Designing a minibinder for a Mesoplasma methylated-DNA--[protein]-cysteine S-methyltransferase

The starting design is a 68-residue helical minibinder with an N-terminal strand, and it has no well-defined position on its target, methylated-DNA--[protein]-cysteine S-methyltransferase from Mesoplasma. All structures and binding effects here are predictions, so experiments might tell a different story.

Target: MLRTNKKKILYINNFETPLGEMISITDNNYLFFLKFRNQINEIPKFKKFEQGFQTTLKQATTKISLLVEKEIKEYFINPKKIFTIPIFYQGSEFQIQVWNQLLLIKSGMTLSYQELGLKIKKPNAQRAIGNCVGANHFTIIVPCHRVIRSNGQLGGYNGGIERKRWLLDYEKSKEDILQD

Starting design: QKYYYMNVGAINKLSALAEKFGVDLSDLFADPQKELKKFSKEQKEEFKKELEKIEKEFDVKFDLDFSN

Computed backbone of the complex, before any changes:
Amino acid sequence: MLRTNKKKILYINNFETPLGEMISITDNNYLFFLKFRNQINEIPKFKKFEQGFQTTLKQATTKISLLVEKEIKEYFINPKKIFTIPIFYQGSEFQIQVWNQLLLIKSGMTLSYQELGLKIKKPNAQRAIGNCVGANHFTIIVPCHRVIRSNGQLGGYNGGIERKRWLLDYEKSKEDILQD
Amino acid sequence: QKYYYMNVGAINKLSALAEKFGVDLSDLFADPQKELKKFSKEQKEEFKKELEKIEKEFDVKFDLDFSN
């Protein structure tokens, strides 16, 4: 939007996964939001998302939402799936720095919140880092589930701790690499 | 508030490229000049050539100095 108060139209879509229904929000070029429906209870965050983009949500598929559905379903067949989805981040410089580091954690690997802080040269910002990890809009694709506590405990997950455990166990499955 | 476009496929390919050259991509993003100084002249040319292929494939431009 260059000169007017025109609202941007984004498209909401949903699809099923082994861990439940997921909701995507896209335009024709980018993914803006991907989360599990029933674990979020995200009505306040969803309204904040609409207000942040000054957007109207319409129920439709786009080439990006179809790509998201395809690639997420492929991930549930092979946990080493490499995503090719274009995403659009909106956040503070600090949030974007944290989210970019999340993208680099490979399937089957984890980082602690402490280690993540060290990688972005913010070793004393663990609480702020945890808040950024929790503010991730891109479930699975930006792998916030791969960040755990330094003592090995899982910590929180917006999709629920049972989903986090499932995803981590799934990604560590070595015996089924050809069948996943 | 900032806006940032990212292609996850491009990031994954760049990570694999960095690993081939013995560099962790997170370190490369944190300080590109420091990490690129570790490369020989021949390695810099090969890395740049492969980076340009990734950029063309995904229609992206990596700014290894992410201060932009």

Each mutant is built from and compared with the parent sequence, the best design so far. Swaps always refer to the binder.

1. Q: Binder Gln1, at the chain's tip, and Ala30, in helix 2, have no reliable contacts. With Q1M/A30V, would you call the result a stronger or weaker predicted binder?

A: Neither; it is comparable to before. Two more hydrophobic side chains leave the binder unplaced, and the parent sequence stays.

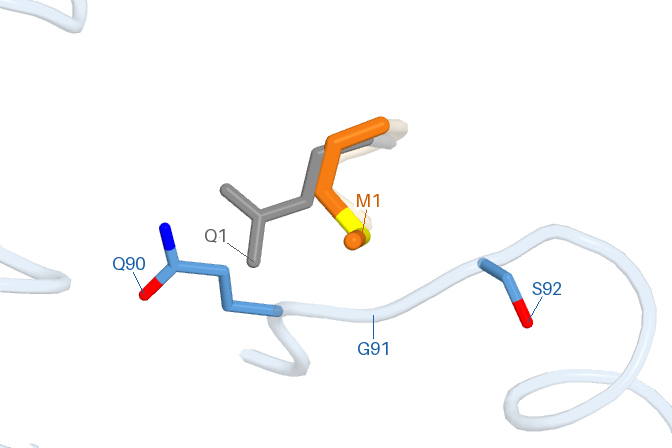
Q1M near target Gln90, Gly91 and Ser92, with the old side chain gray, the new one orange and target residues blue, as in all close-ups. Only one of the repeated predictions is pictured each time, with dashes for its possible hydrogen bonds; the description keeps to bonds found in a majority of the models.

2. Q: Binder Lys2 and Tyr5 lie in the strand, without settled partners. True or false: K2A/Y5L would cost the binder some predicted binding.

A: False; predicted binding is about level. Removing a charge and an aromatic ring gives no defined placement, and the swaps are dropped.

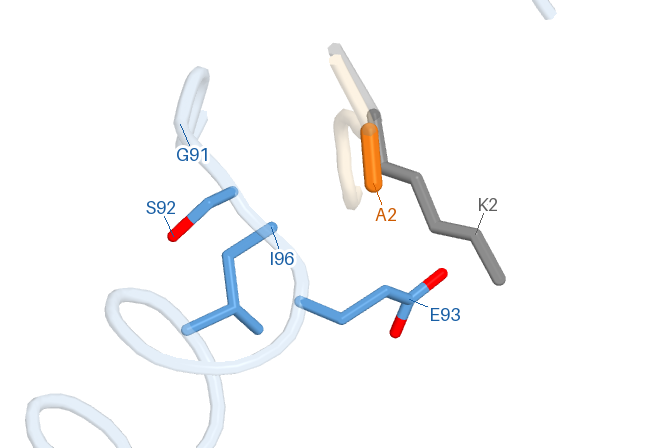
K2A near target Gly91, Ser92, Glu93 and Ile96.

3. Q: Neither binder Tyr5 nor Glu19, in helix 1, has a dependable contact. Does Y5F/E19D help or hurt predicted binding?

A: Neither. Losing a hydroxyl and shortening an acid are conservative changes, and the binder remains unplaced. The parent sequence stands.

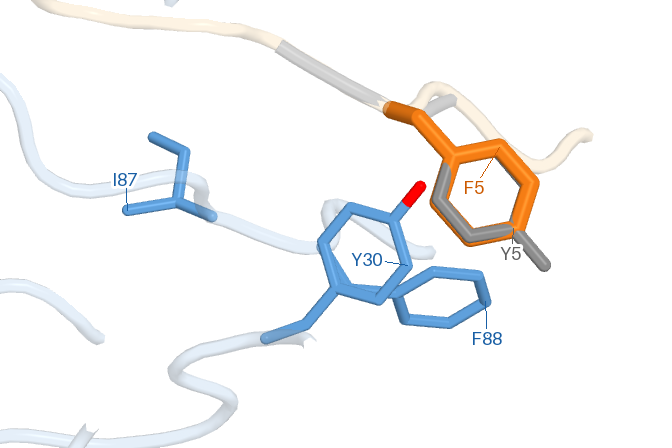
Y5F near target Tyr30, Ile87 and Phe88.

4. Q: Binder Gln1 and Ala30 still lack defined partners. What happens to predicted binding when the binder carries Q1E/A30K?

A: It probably deteriorates. Both swaps add charge, but neither design sits reliably enough for contacts to explain the drop. The mutant is discarded.

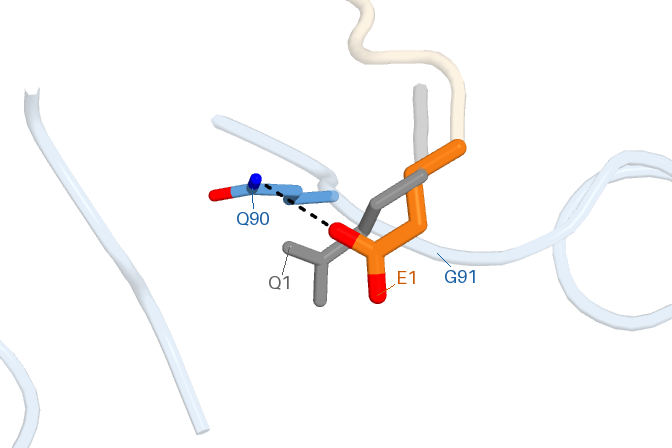
Q1E near target Gln90 and Gly91.

5. Q: Binder Tyr3, in the strand, and Phe58, in helix 4, have no established contacts. State whether Y3E/F58W is favourable or unfavourable for predicted binding.

A: Strongly favourable, and it becomes the parent sequence. The binder now takes a defined position, with Glu3 against target Phe88 and Trp58 against target Thr84. Glutamate's methylenes can lie on an aromatic ring, while the larger indole may reach the target's loop more easily. The credit cannot be divided between them.

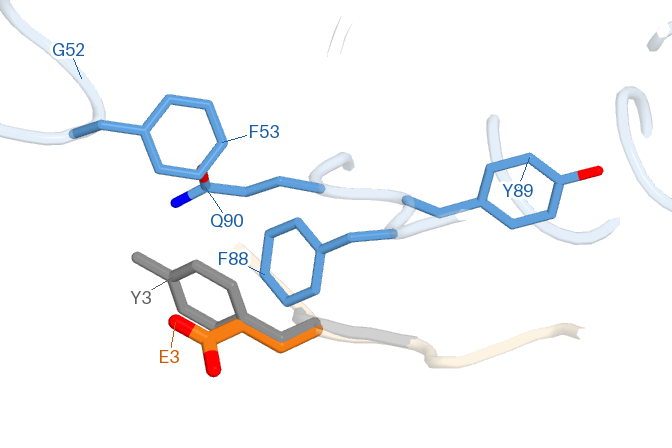
Y3E near target Phe53, Phe88, Tyr89 and Gln90.

6. Q: Binder Tyr5 rests on target Tyr30 and Phe88, and Gly9, in helix 1, shares a backbone hydrogen bond with target Phe83. What would you expect Y5P/G9A to do to binding strength, if anything?

A: Probably strengthen it, so both swaps are kept. Pro5 meets the same aromatic rings, and Ala9 keeps the bond while adding contact with target Thr84. Binder Glu3 gains a hydrogen bond to target Gln90, Met6 reaches target Leu103, and Asn7 shifts from target Pro86 to Thr84. Binder Val8 loses target Leu103 and its backbone bond to Ile85. Both new residues restrict the backbone, which may help hold its bound shape.

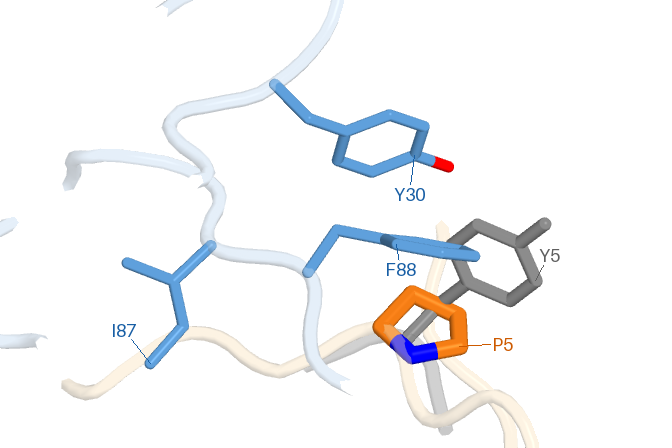
Y5P near target Tyr30, Ile87 and Phe88.

7. Q: Binder Gln1 touches target Gly91, and Val8 touches target Phe83. Asn7, linking the strand to helix 1, lies against target Thr84 and hydrogen-bonds to its backbone, while Asp27 has no steady partner. Would Q1G/N7Q/V8T/D27N give a stronger or weaker predicted binder?

A: Much weaker, and it is discarded. The binder loses its defined position. A longer amide at 7 or a hydroxyl beside target Phe83 could be responsible, but no swap is isolated.

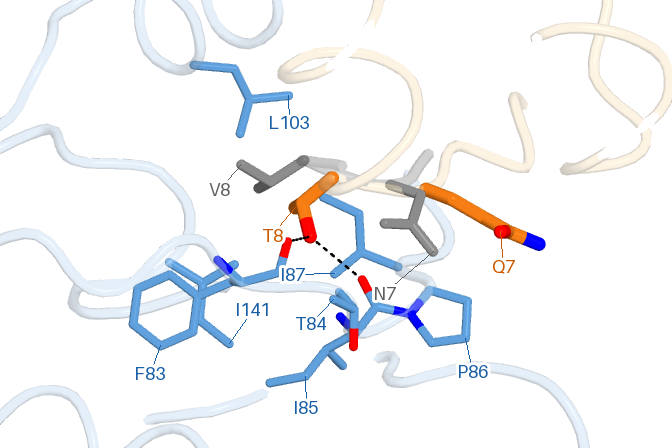
V8T and N7Q near target Phe83, Thr84, Ile85 and Leu103.

8. Q: Binder Val8 begins helix 1, against target Phe83. True or false: V8P would cost the binder some predicted binding.

A: False; it gains predicted binding and becomes the parent sequence. Pro8 touches both target Phe83 and Leu103. Proline suits a helix's first turn, and its nonpolar ring plausibly fits this hydrophobic patch. The gain comes despite binder Glu3 leaving target Gln90 and binder Met6 leaving Leu103.

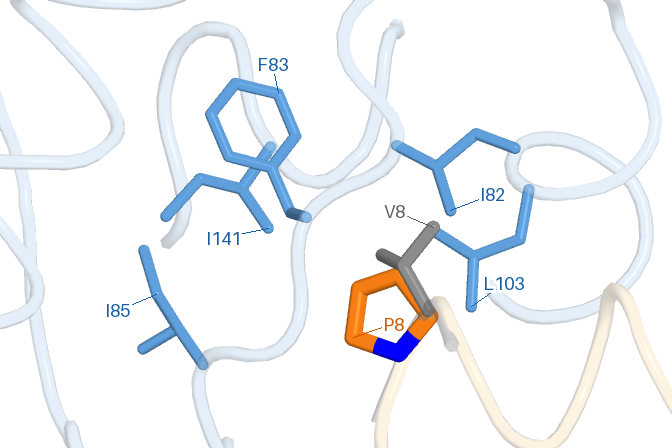
V8P near target Phe83, Ile85, Leu103 and Ile141.

9. Q: Binder Gln1 touches target Gly91 and hydrogen-bonds to the Ser92 backbone. Binder Glu3 and Pro5 cover target Phe88, Pro5 also meets target Tyr30, and Asn7 holds target Thr84. Does Q1G/E3Q/P5F/N7M help or hurt predicted binding?

A: It hurts badly and is dropped. No reliable placement survives. Glycine and methionine cannot make the side-chain hydrogen bonds they replace, and phenylalanine lacks proline's rigidity, so several causes are possible.

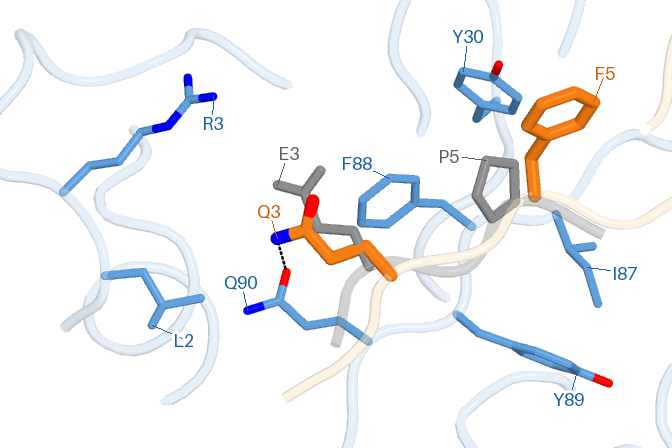
E3Q and P5F near target Tyr30, Phe88, Tyr89 and Gln90.

10. Q: Binder Tyr4 pairs backbone to backbone with target Tyr89 and lies against Tyr89 and Ile96. Binder Asp59, in a loop, grazes target Tyr30. What happens to predicted binding with Y4W/D59V?

A: It probably stays level, and the parent sequence is unchanged. Trp4 and Val59 reproduce the old contacts. The backbone bond needs no particular ring, and the extra bulk apparently finds nothing more to grip.

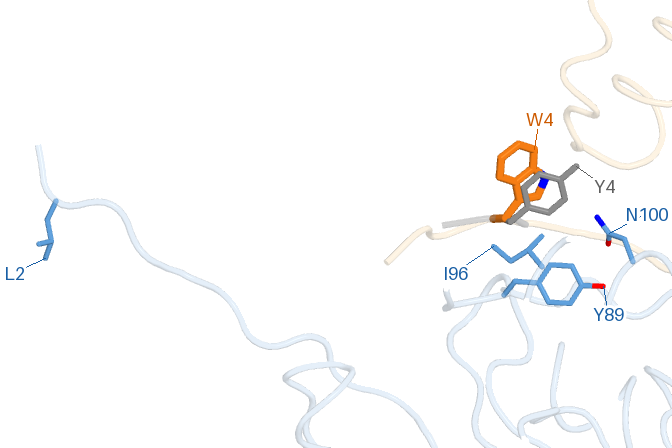
Y4W near target Tyr89, Ile96 and Asn100.

11. Q: Binder Leu25, in helix 2, leans on target Leu104. State whether L25A is favourable or unfavourable for predicted binding.

A: Favourable, and it is carried forward. Ala25 still touches target Leu104, and binder Phe29 now joins it. The smaller side chain may let helix 2 settle closer to the target's helix.

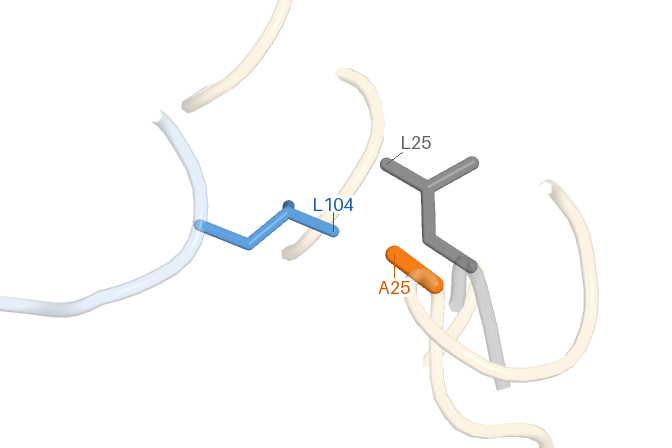
L25A near target Leu104.

12. Q: Binder Gln1 meets target Gly91 and the Ser92 backbone, and Asn7 bonds to and rests on target Thr84. What would you expect Q1M/N7Q to do to binding strength, if anything?

A: Probably weaken it greatly, so it is discarded. Met1 touches target Gly91 and Ser92 without the hydrogen bond, while Gln7 keeps asparagine's contacts. Binder Pro8 gains target Ile87 and Ser26 gains target Lys119, but Ala30 loses target Lys121. These modest shifts do not explain so large a drop.

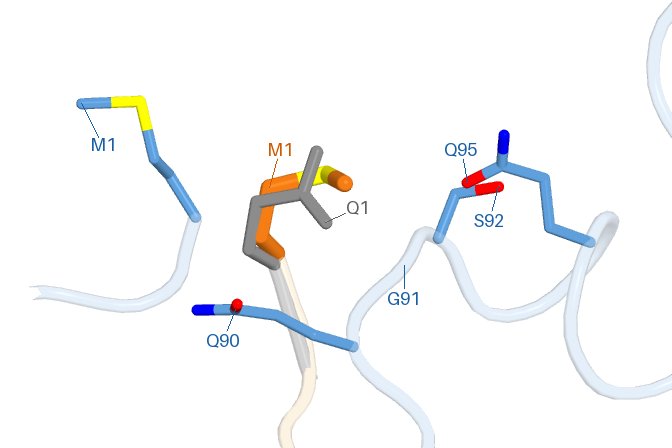
Q1M near target Gln90, Gly91, Ser92 and Gln95.

13. Q: Binder Gln1 touches target Gly91 and hydrogen-bonds to the Ser92 backbone. Would Q1H alone give a stronger or weaker predicted binder?

A: Neither, and the parent sequence stays. His1 keeps target Gly91 but loses the bond, which therefore seems dispensable. That points suspicion toward N7Q in mutant 12, without proving it.

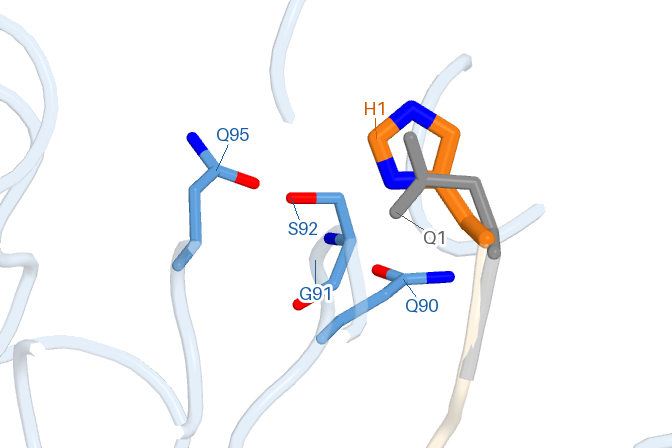
Q1H near target Gln90, Gly91, Ser92 and Gln95.

14. Q: Binder Asn7 sits against target Thr84, hydrogen-bonded to its backbone. True or false: N7D would cost the binder some predicted binding.

A: True; the predicted loss is large, and the swap is rejected. The binder no longer has a defined position. Aspartate matches asparagine's size but is charged and cannot donate a side-chain hydrogen bond. Since the Gln7 and Met7 mutants also fare badly, the site may need both a short reach and a neutral amide.

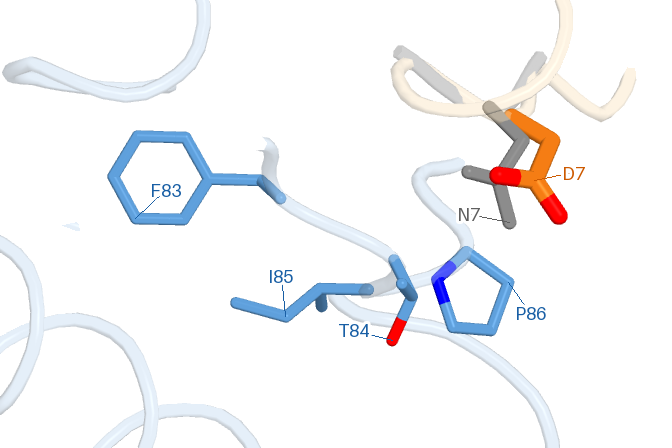
N7D near target Phe83, Thr84, Ile85 and Pro86.

15. Q: Binder Pro8 nestles against target Phe83 and Leu103. Does P8N help or hurt predicted binding?

A: It hurts greatly, so proline stays. Asn8 keeps target Phe83 and bonds to the target Ile141 backbone, but loses Leu103, and binder Asn7 lets go of target Thr84. New hydrogen bonds from binder Glu3 to target Gln90 and binder Asp59 to target Tyr30 do not compensate. A flexible polar residue probably suits this patch poorly and unsettles its neighbour.

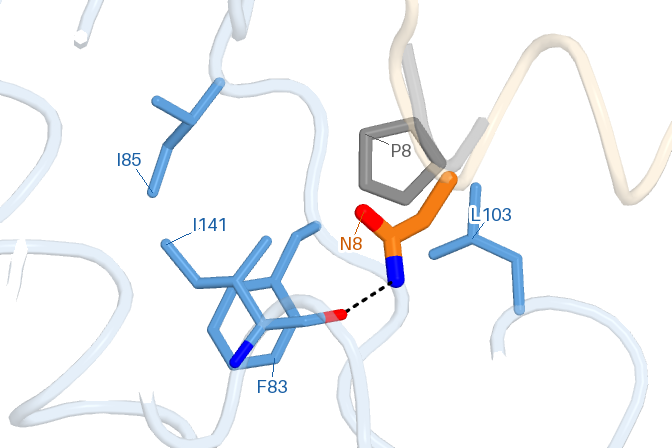
P8N near target Phe83, Ile85, Leu103 and Ile141.

16. Q: Binder Phe29, in helix 2, rests on target Leu104. What happens to predicted binding when the binder carries F29V?

A: It probably stays level, and the swap is not kept. Val29 still reaches target Leu104, so a smaller hydrophobic group seems sufficient. Binder Ser26 gains target Lys119, while Ala30 loses target Ile120 and Lys121.

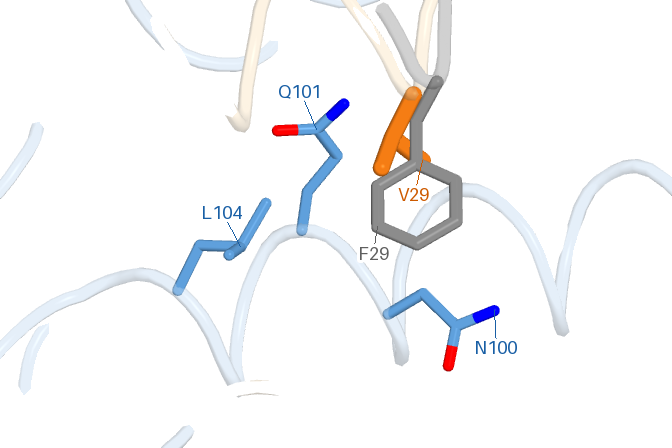
F29V near target Asn100, Gln101 and Leu104.

17. Q: Binder Tyr4 pairs with target Tyr89 and touches Tyr89 and Ile96. Among the binder's loop residues, Asp24 forms a salt bridge with target Lys119, while Asp31 and Phe39 have no lasting contact. State whether Y4I/D24K/D31Q/F39L is favourable or unfavourable for predicted binding.

A: Favourable, and all the swaps are kept. Ile4 retains the backbone bond and target Ile96 but no longer packs against Tyr89. Gln31 reaches target Lys121, Lys24 gives up the salt bridge, and Leu39 has no steady partner. Binder Ser26 loses a hydrogen bond to target Gln101. Isoleucine's preference for strands may contribute, though no swap can claim the gain alone.

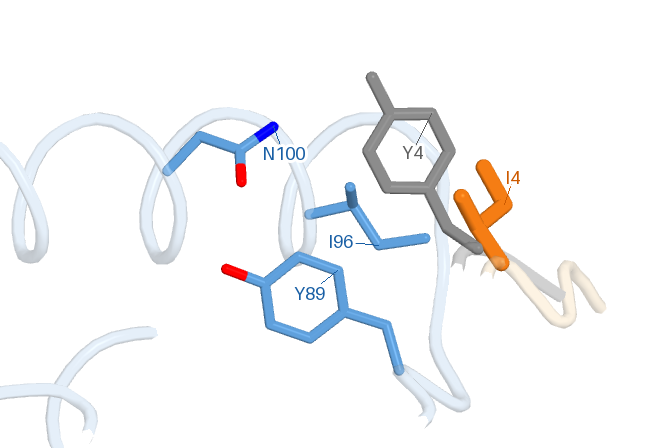
Y4I near target Tyr89, Ile96 and Asn100.

Mutant 17 is the best design overall, with a confidently modelled interface and far better predicted binding than the start. It carries Y3E/Y4I/Y5P/V8P/G9A/L25A/D24K/D31Q/F39L/F58W.

Final design: QKEIPMNPAAINKLSALAEKFGVKASDLFAQPQKELKKLSKEQKEEFKKELEKIEKEWDVKFDLDFSN

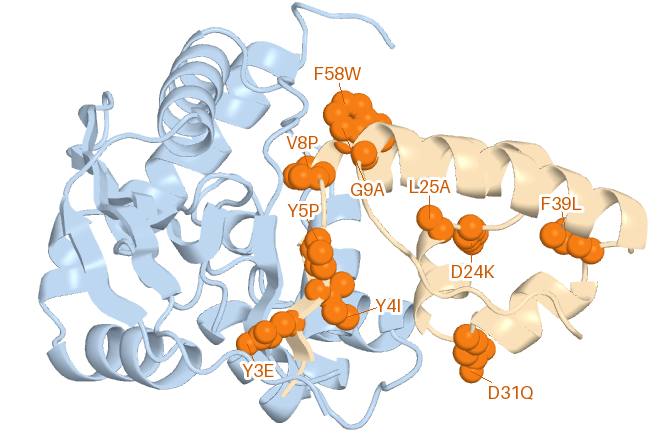
The whole final complex, with the target pale blue, the binder pale orange and side chains that differ from the start as orange spheres.

What does this target want? The predictions favor a binder strand whose residues 2, 4 and 6 pair through their backbones with target Gly91, Tyr89 and Ile87. Binder position 4 accepts aromatic or branched hydrophobic side chains against target Ile96, while Glu3 and Pro5 cover target Phe88.

The most sensitive stretch follows the strand. The predictions favor binder Asn7 for its bond to the target Thr84 backbone, and rigid, nonpolar Pro8 against target Phe83 and Leu103. Binder Ala9 and Trp58, each introduced with another swap, also rest on Thr84.

On helix 2, they favor small Ala25 and a hydrophobic residue at 29 against target Leu104. Binder Asp27 forms a salt bridge with target Lys121, which Ala30 and Gln31 also touch.

They argue against a charged or longer side chain at binder position 7, a polar one at 8, and leucine's bulk at 25. Extra hydrogen bonds at the rim do not appear to make up for disturbing positions 7 and 8.